Nanobody edits at a loop-rich site on translation initiation factor IF-3

The site on translation initiation factor IF-3, from the endosymbiont GvMRE of Glomus versiforme, consisted largely of loops mixing leucines, prolines and aromatic rings with polar residues. A binder had to cover the nonpolar patches without stranding nearby polar groups away from water. All structures and outcomes here were computed, and none was tested experimentally.

Target sequence: MAKLNNKKKPSSLYLINEQIPFVEVLLVGNSTGQENGIISKEKALKKAQEQRKDLVCFRLPDPSKETLAVCKIIDYQKYLYELKKKPKTQKNVLKKIELTYRIGEKDEKTKIEKIKKWLENNHQVKVSLKMVGREREHKDLVLEKCKNIIANLQLQSKEIKLQGKIKLQGKIYNFLLQKVSKNTNIYANNQPVS

Starting nanobody: QVQLQESGGGLVQAGSSLRLACAATGSISNIYAMGWYRQAPGKQRGMVAIIYSNGRTGYADSVKGRFTISRDNAKNTVYLQMNSLKPEDTATYYCHALKVRFIEGGFLSAIYWGQGTQVTVSS

Numbering was sequential along each chain and followed no antibody scheme. Each design was made by editing the template, the best nanobody up to that point, and was compared with it.

(1) Y32H+I103G changed CDR1 and CDR3. Y32 had lain against target F22, L60 and P61 and hydrogen-bonded to the P61 backbone, while I103 only grazed target Q191. Predicted binding was weaker, and no reliable complex emerged. The shorter histidine may have missed the backbone bond, although glycine could also have loosened CDR3.

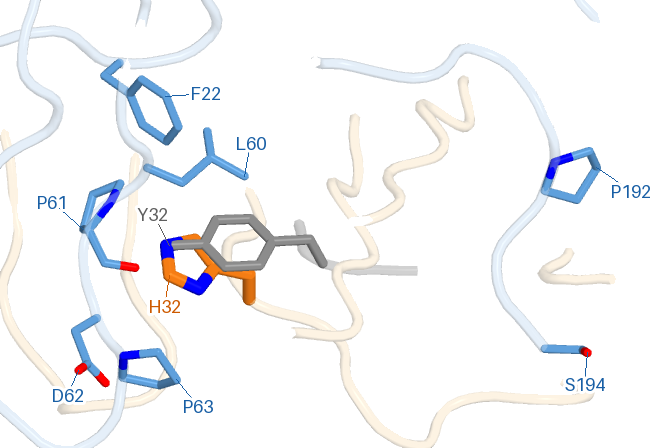
Y32H near target F22, L60 and P61, with the old side chain gray, the new one orange and target residues blue. Here and below, any dashes link polar atoms that lie close in one sampled model; only those that persist from model to model count as bonds in the text.

(2) N54M+A110P replaced a CDR2 asparagine resting on target P63 and a CDR3 alanine that brushed target K9. The design underperformed in silico, leaving its placement uncertain. Proline restricts the backbone and removes an amide hydrogen, which may have disturbed CDR3, but these few contacts did not explain the result.

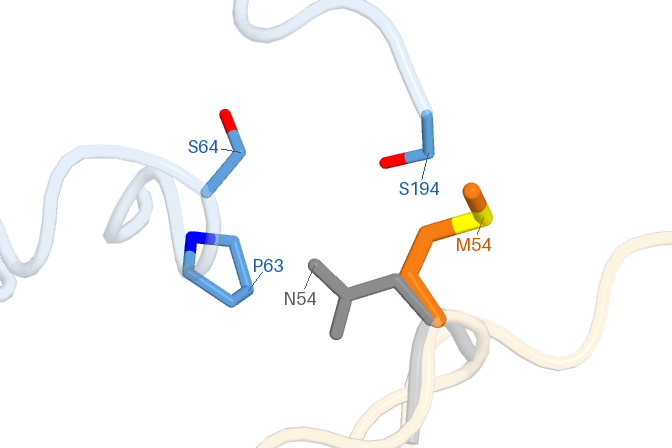
N54M near target P63 and S64, overlaid on the template's pose.

(3) Y32Q+Y52K exchanged two tyrosines that shared target F22 and P61; Y52, in CDR2, also reached target P63. The pair was predicted to be deleterious, and the binding mode was unresolved. Flexible polar chains were probably poor substitutes for flat rings against phenylalanine and proline.

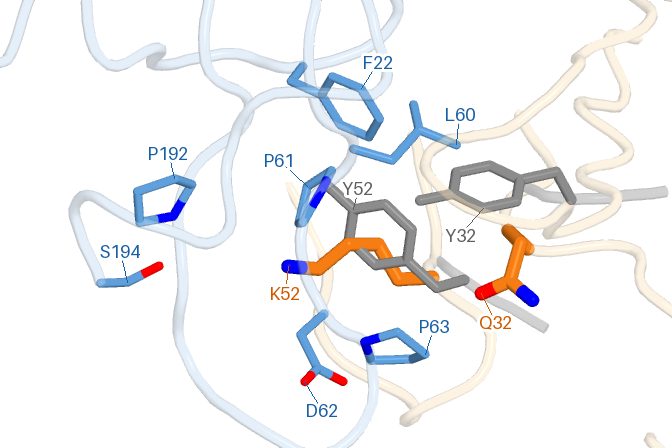
Y32Q+Y52K with target F22, L60, P61 and P63.

(4) G58V+G106Q added side chains at the edge of the interface, where G58 in CDR2 had skimmed target V23 and G106 in CDR3 had skimmed target A188. Predicted binding weakened, with no dependable pose. Either site may have needed glycine's small size or backbone freedom, though the contacts offered little evidence.

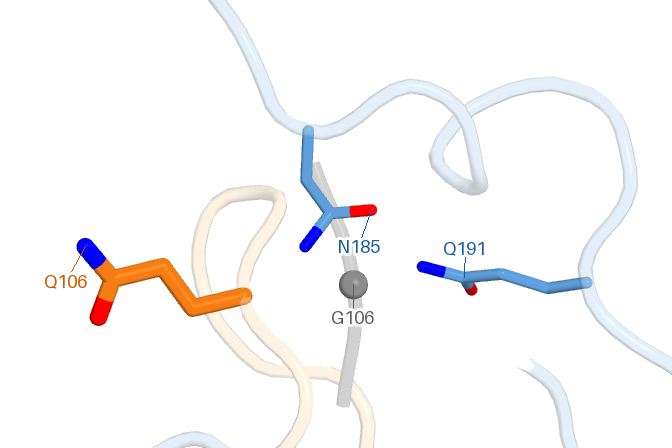
G106Q near target N185 and Q191, overlaid on the template's pose.

(5) Y32T+Y52I+G105N replaced both tyrosines on the target's F22 and P61 patch, along with a CDR3 glycine in marginal contact with target T184 and A188. The template outperformed this design in silico, and the variant could not be placed with confidence. Short, branched side chains probably covered less of the patch than rings, but the glycine edit may have contributed.

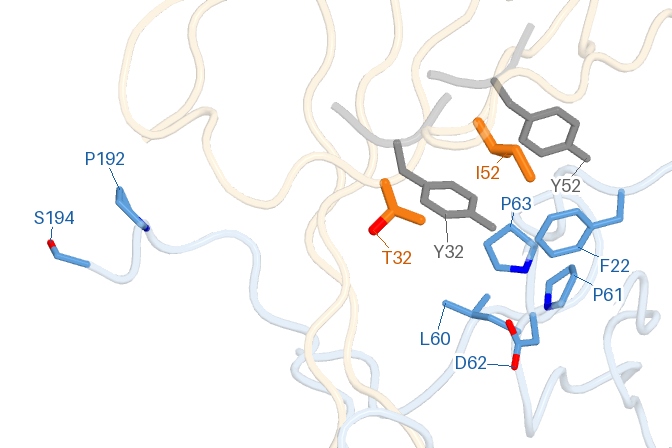
Y32T+Y52I with target F22, L60, P61 and P63.

(6) Y52F+F107A removed the hydroxyl from the ring on target F22, P61 and P63, and truncated a CDR3 phenylalanine that leaned on target L60. The edits were predicted to be deleterious and gave no trustworthy structure. Losing the F107 ring was the larger chemical change and the likelier cause, although neither edit was tested alone.

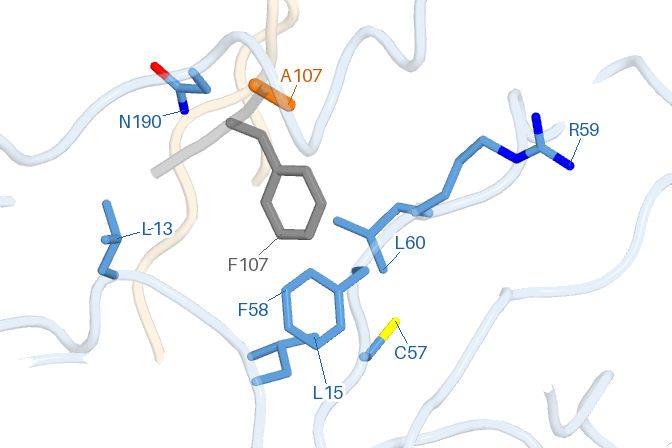
F107A with target L13, L15, C57, F58, R59 and L60.

(7) Y52I+F107M put nonaromatic hydrophobic residues at the same two positions, which had faced target F22, P61 and P63 and target L60, respectively. Predicted binding was weaker and the pose indeterminate. This suggested that at least one position needed the shape of a ring as well as nonpolar character.

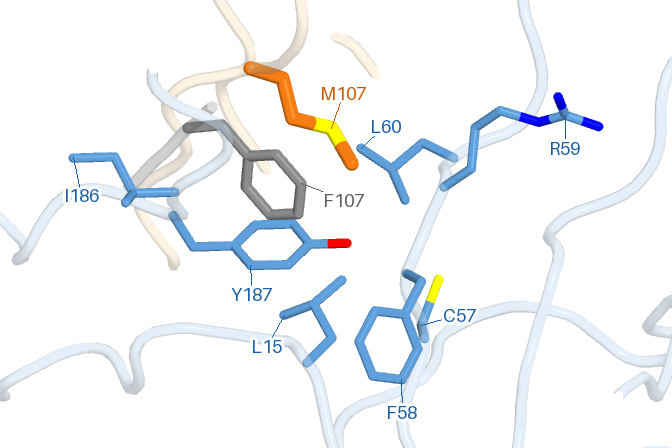
F107M with target L15, C57, F58, R59 and L60.

(8) I50G+G106D altered a CDR2 isoleucine seated on target P21 and F22 and the glycine at the fringe of target A188. The design underperformed in silico, without a well-defined complex. Deleting the isoleucine side chain plausibly left a gap over the nonpolar patch, while aspartate may have constrained CDR3.

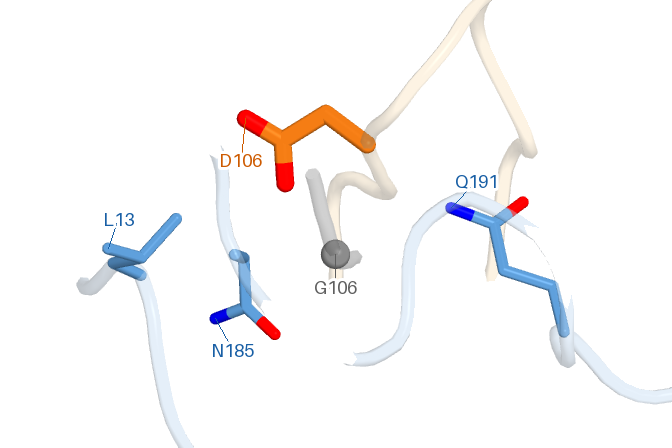
G106D near target L13, N185 and Q191, overlaid on the template's pose.

(9) Y32S+E104Q shortened the tyrosine on target F22, L60 and P61 and neutralized a CDR3 glutamate that had no persistent target contact. Weaker binding was predicted, with no reliable orientation. Because the second edit was conservative and peripheral, suspicion fell mainly on Y32S: serine kept a hydroxyl but lacked the ring and its reach.

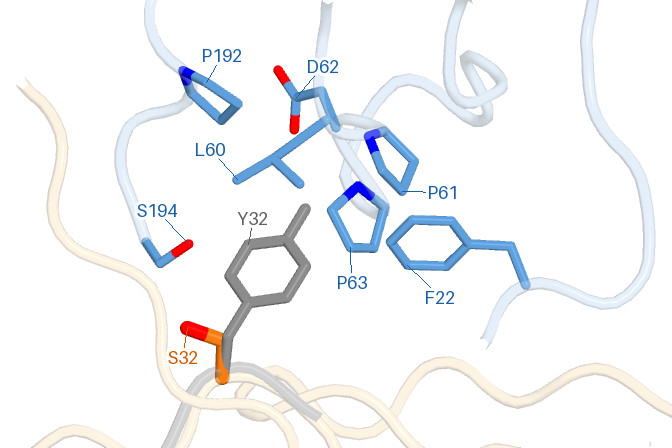
Y32S near target F22, L60 and P61, overlaid on the template's pose.

(10) I103P+S109I+I111A changed CDR3 alone. I103 had grazed target Q191, S109 had lain loosely along target S11, S12, Y14 and L15, and I111 had rested on target Q19. The combination was predicted to be deleterious, and its pose was uncertain. Lost packing, crowding at position 109 and a proline-stiffened loop were all possible causes.

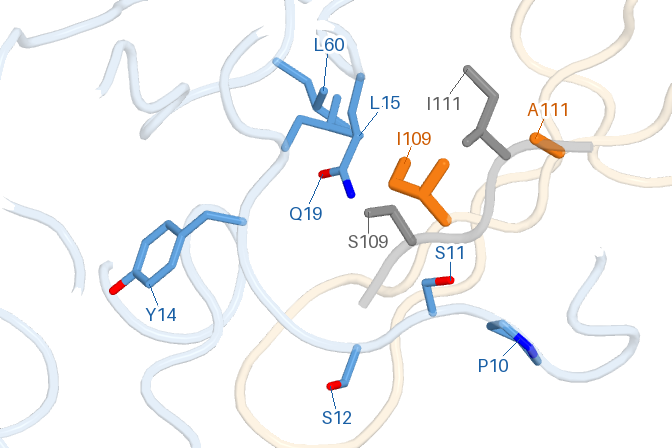
S109I+I111A with target S11, S12, Y14, L15 and Q19.

(11) R56I+F102Y edited CDR2 and CDR3. R56 had hydrogen-bonded to the backbone of target P63 and lain against target E66, while F102 covered target L60. Predicted binding was stronger, and this design became the template. In a shifted pose, I56 packed against target P63 and Y102 stayed on L60. A compact nonpolar group may have suited the proline better than a long charged one, but the two edits could not be credited separately.

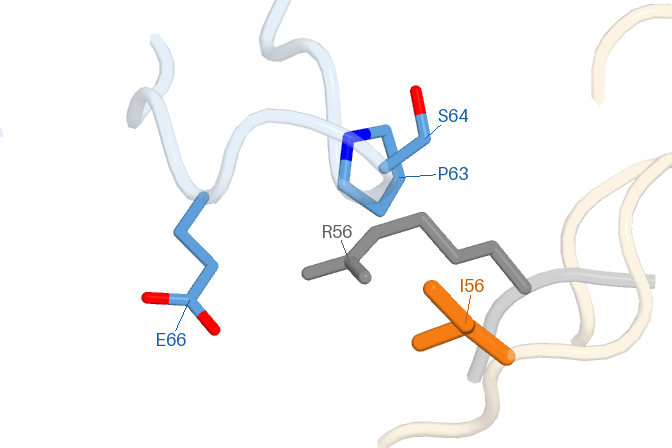
R56I with target P63, S64 and E66.

(12) V100I+I111W enlarged two CDR3 residues, the valine on target L60 and the isoleucine now on target L15 and Q19. The design outperformed the template in silico and replaced it. I100 remained on L60, and W111 both packed against and hydrogen-bonded to Q19. The pose shifted again: binder L98 traded target F22 for P21, and the backbones of binder G105 and F107 gained hydrogen bonds to target Y14. The benefit may have come from this reseating of CDR3 as much as from either side chain.

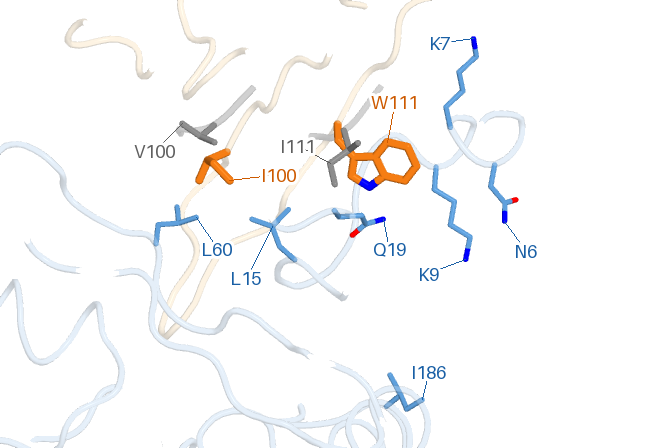
V100I+I111W with target L15, Q19 and L60.

(13) Y102S+F107I removed two CDR3 rings. Y102 had covered target L60, while F107, besides its backbone bond to target Y14, now nestled among target Y14, L15, C57, F58, R59 and L60. Predicted binding was much weaker, and no credible complex remained. Isoleucine could in principle keep the backbone bond, so lost aromatic packing at one or both positions was the likelier explanation.

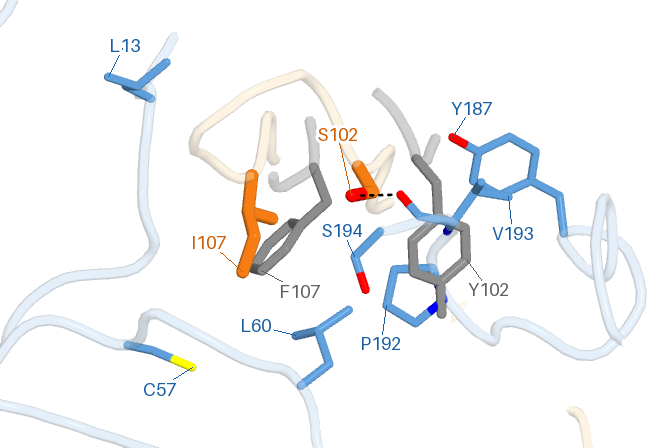
Y102S+F107I with target L13, C57 and L60.

(14) I103L+A110S+W111I changed two CDR3 residues in faint contact with target L13 and S11, respectively, and reverted the tryptophan bonded to target Q19. The edits were predicted to be beneficial and were carried into the template. With another pose shift, S110 hydrogen-bonded to target S11, I111 lay against target L15 and Q19, and L103 still only brushed L13. The new polar contact may have helped, though it was not isolated; the tryptophan's hydrogen bond appeared dispensable in this context.

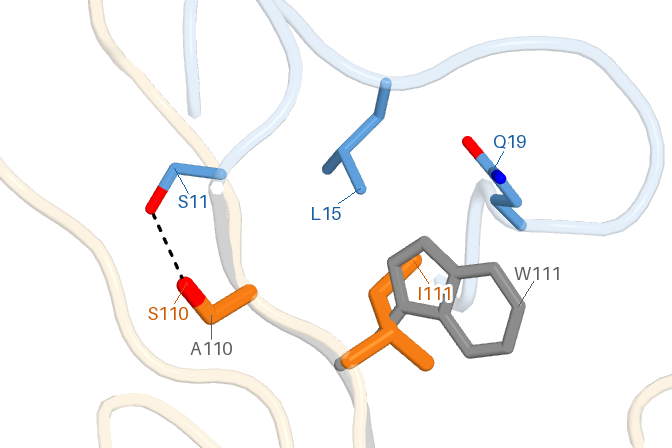
A110S+W111I with target S11, L15 and Q19, the previous binder overlaid on the new pose.

(15) Y32I+G58F replaced the tyrosine that covered target F22 and L60 and bonded to the P61 backbone, together with the glycine skirting target V23. The design underperformed by a wide margin in silico and had no dependable pose. Isoleucine offered neither a ring nor a hydrogen-bonding side chain, and phenylalanine may have been too bulky for position 58.

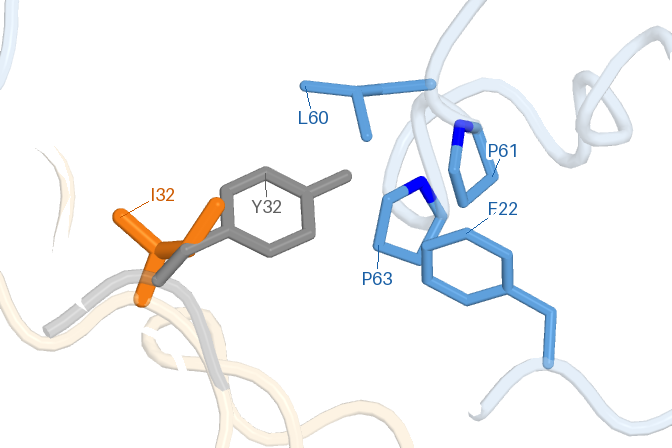
Y32I near target F22, L60, P61 and P63, overlaid on the template's pose.

(16) G105N+F107R altered the two CDR3 residues whose backbones bonded to target Y14; F107 also sat against target Y14, L15 and C57 through L60. The pair was predicted to be strongly deleterious, leaving the complex unresolved. Arginine would have brought a positive charge into a largely nonpolar site beside target R59, and asparagine may have disfavored the loop shape that glycine allowed.

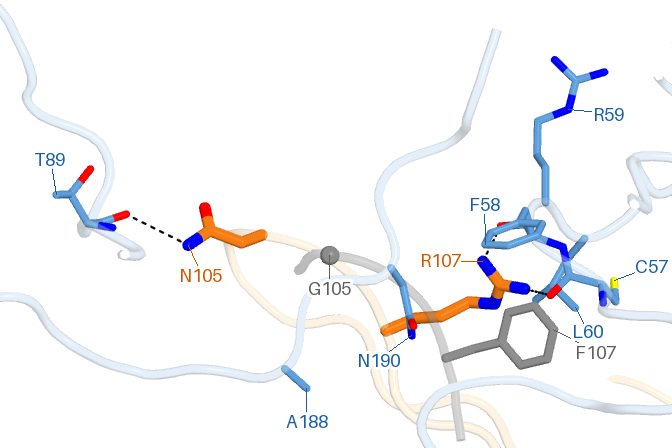
G105N+F107R with target C57, F58, R59 and L60.

Design 14 was the best overall, with a confidently modelled interface and much stronger predicted binding than the start. Its net edits were R56I+V100I+F102Y+I103L+A110S.

Final nanobody: QVQLQESGGGLVQAGSSLRLACAATGSISNIYAMGWYRQAPGKQRGMVAIIYSNGITGYADSVKGRFTISRDNAKNTVYLQMNSLKPEDTATYYCHALKIRYLEGGFLSSIYWGQGTQVTVSS

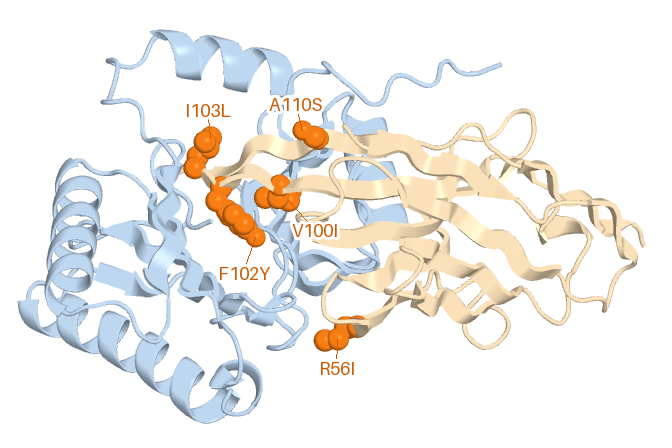
The final complex, with the target pale blue, the binder pale orange and side chains that differ from the start as orange spheres.

The predictions favored broad nonpolar coverage of target P21, F22, L60, P61 and P63. Binder Y32 supplied a ring and a hydrogen bond to the P61 backbone, supported by aromatic Y52 and aliphatic I50 and I56. In the framework, M47 covered target P21 and V23, Y37 bonded to the backbones of target E18 and I20, and Q44 bonded to target Q49, although these positions were never varied.

In CDR3, the favored arrangement gathered aliphatic I100 and aromatic Y102 and F107 around target L60, with L98 and I111 on target L15. Small residues lined the target's S11 to Y14 segment: G105 and S109 joined F107 in backbone hydrogen bonding, and S110 paired with target S11.

The predictions argued against nonaromatic residues at binder positions 32, 52 and 107 and, more tentatively, against stripping the side chain from 50, enlarging the glycines at 58, 105 and 106, or adding proline to CDR3. Because every design combined edits, these preferences remained inferences, best supported at Y32 and F107, where varied replacements always accompanied weaker predicted binding.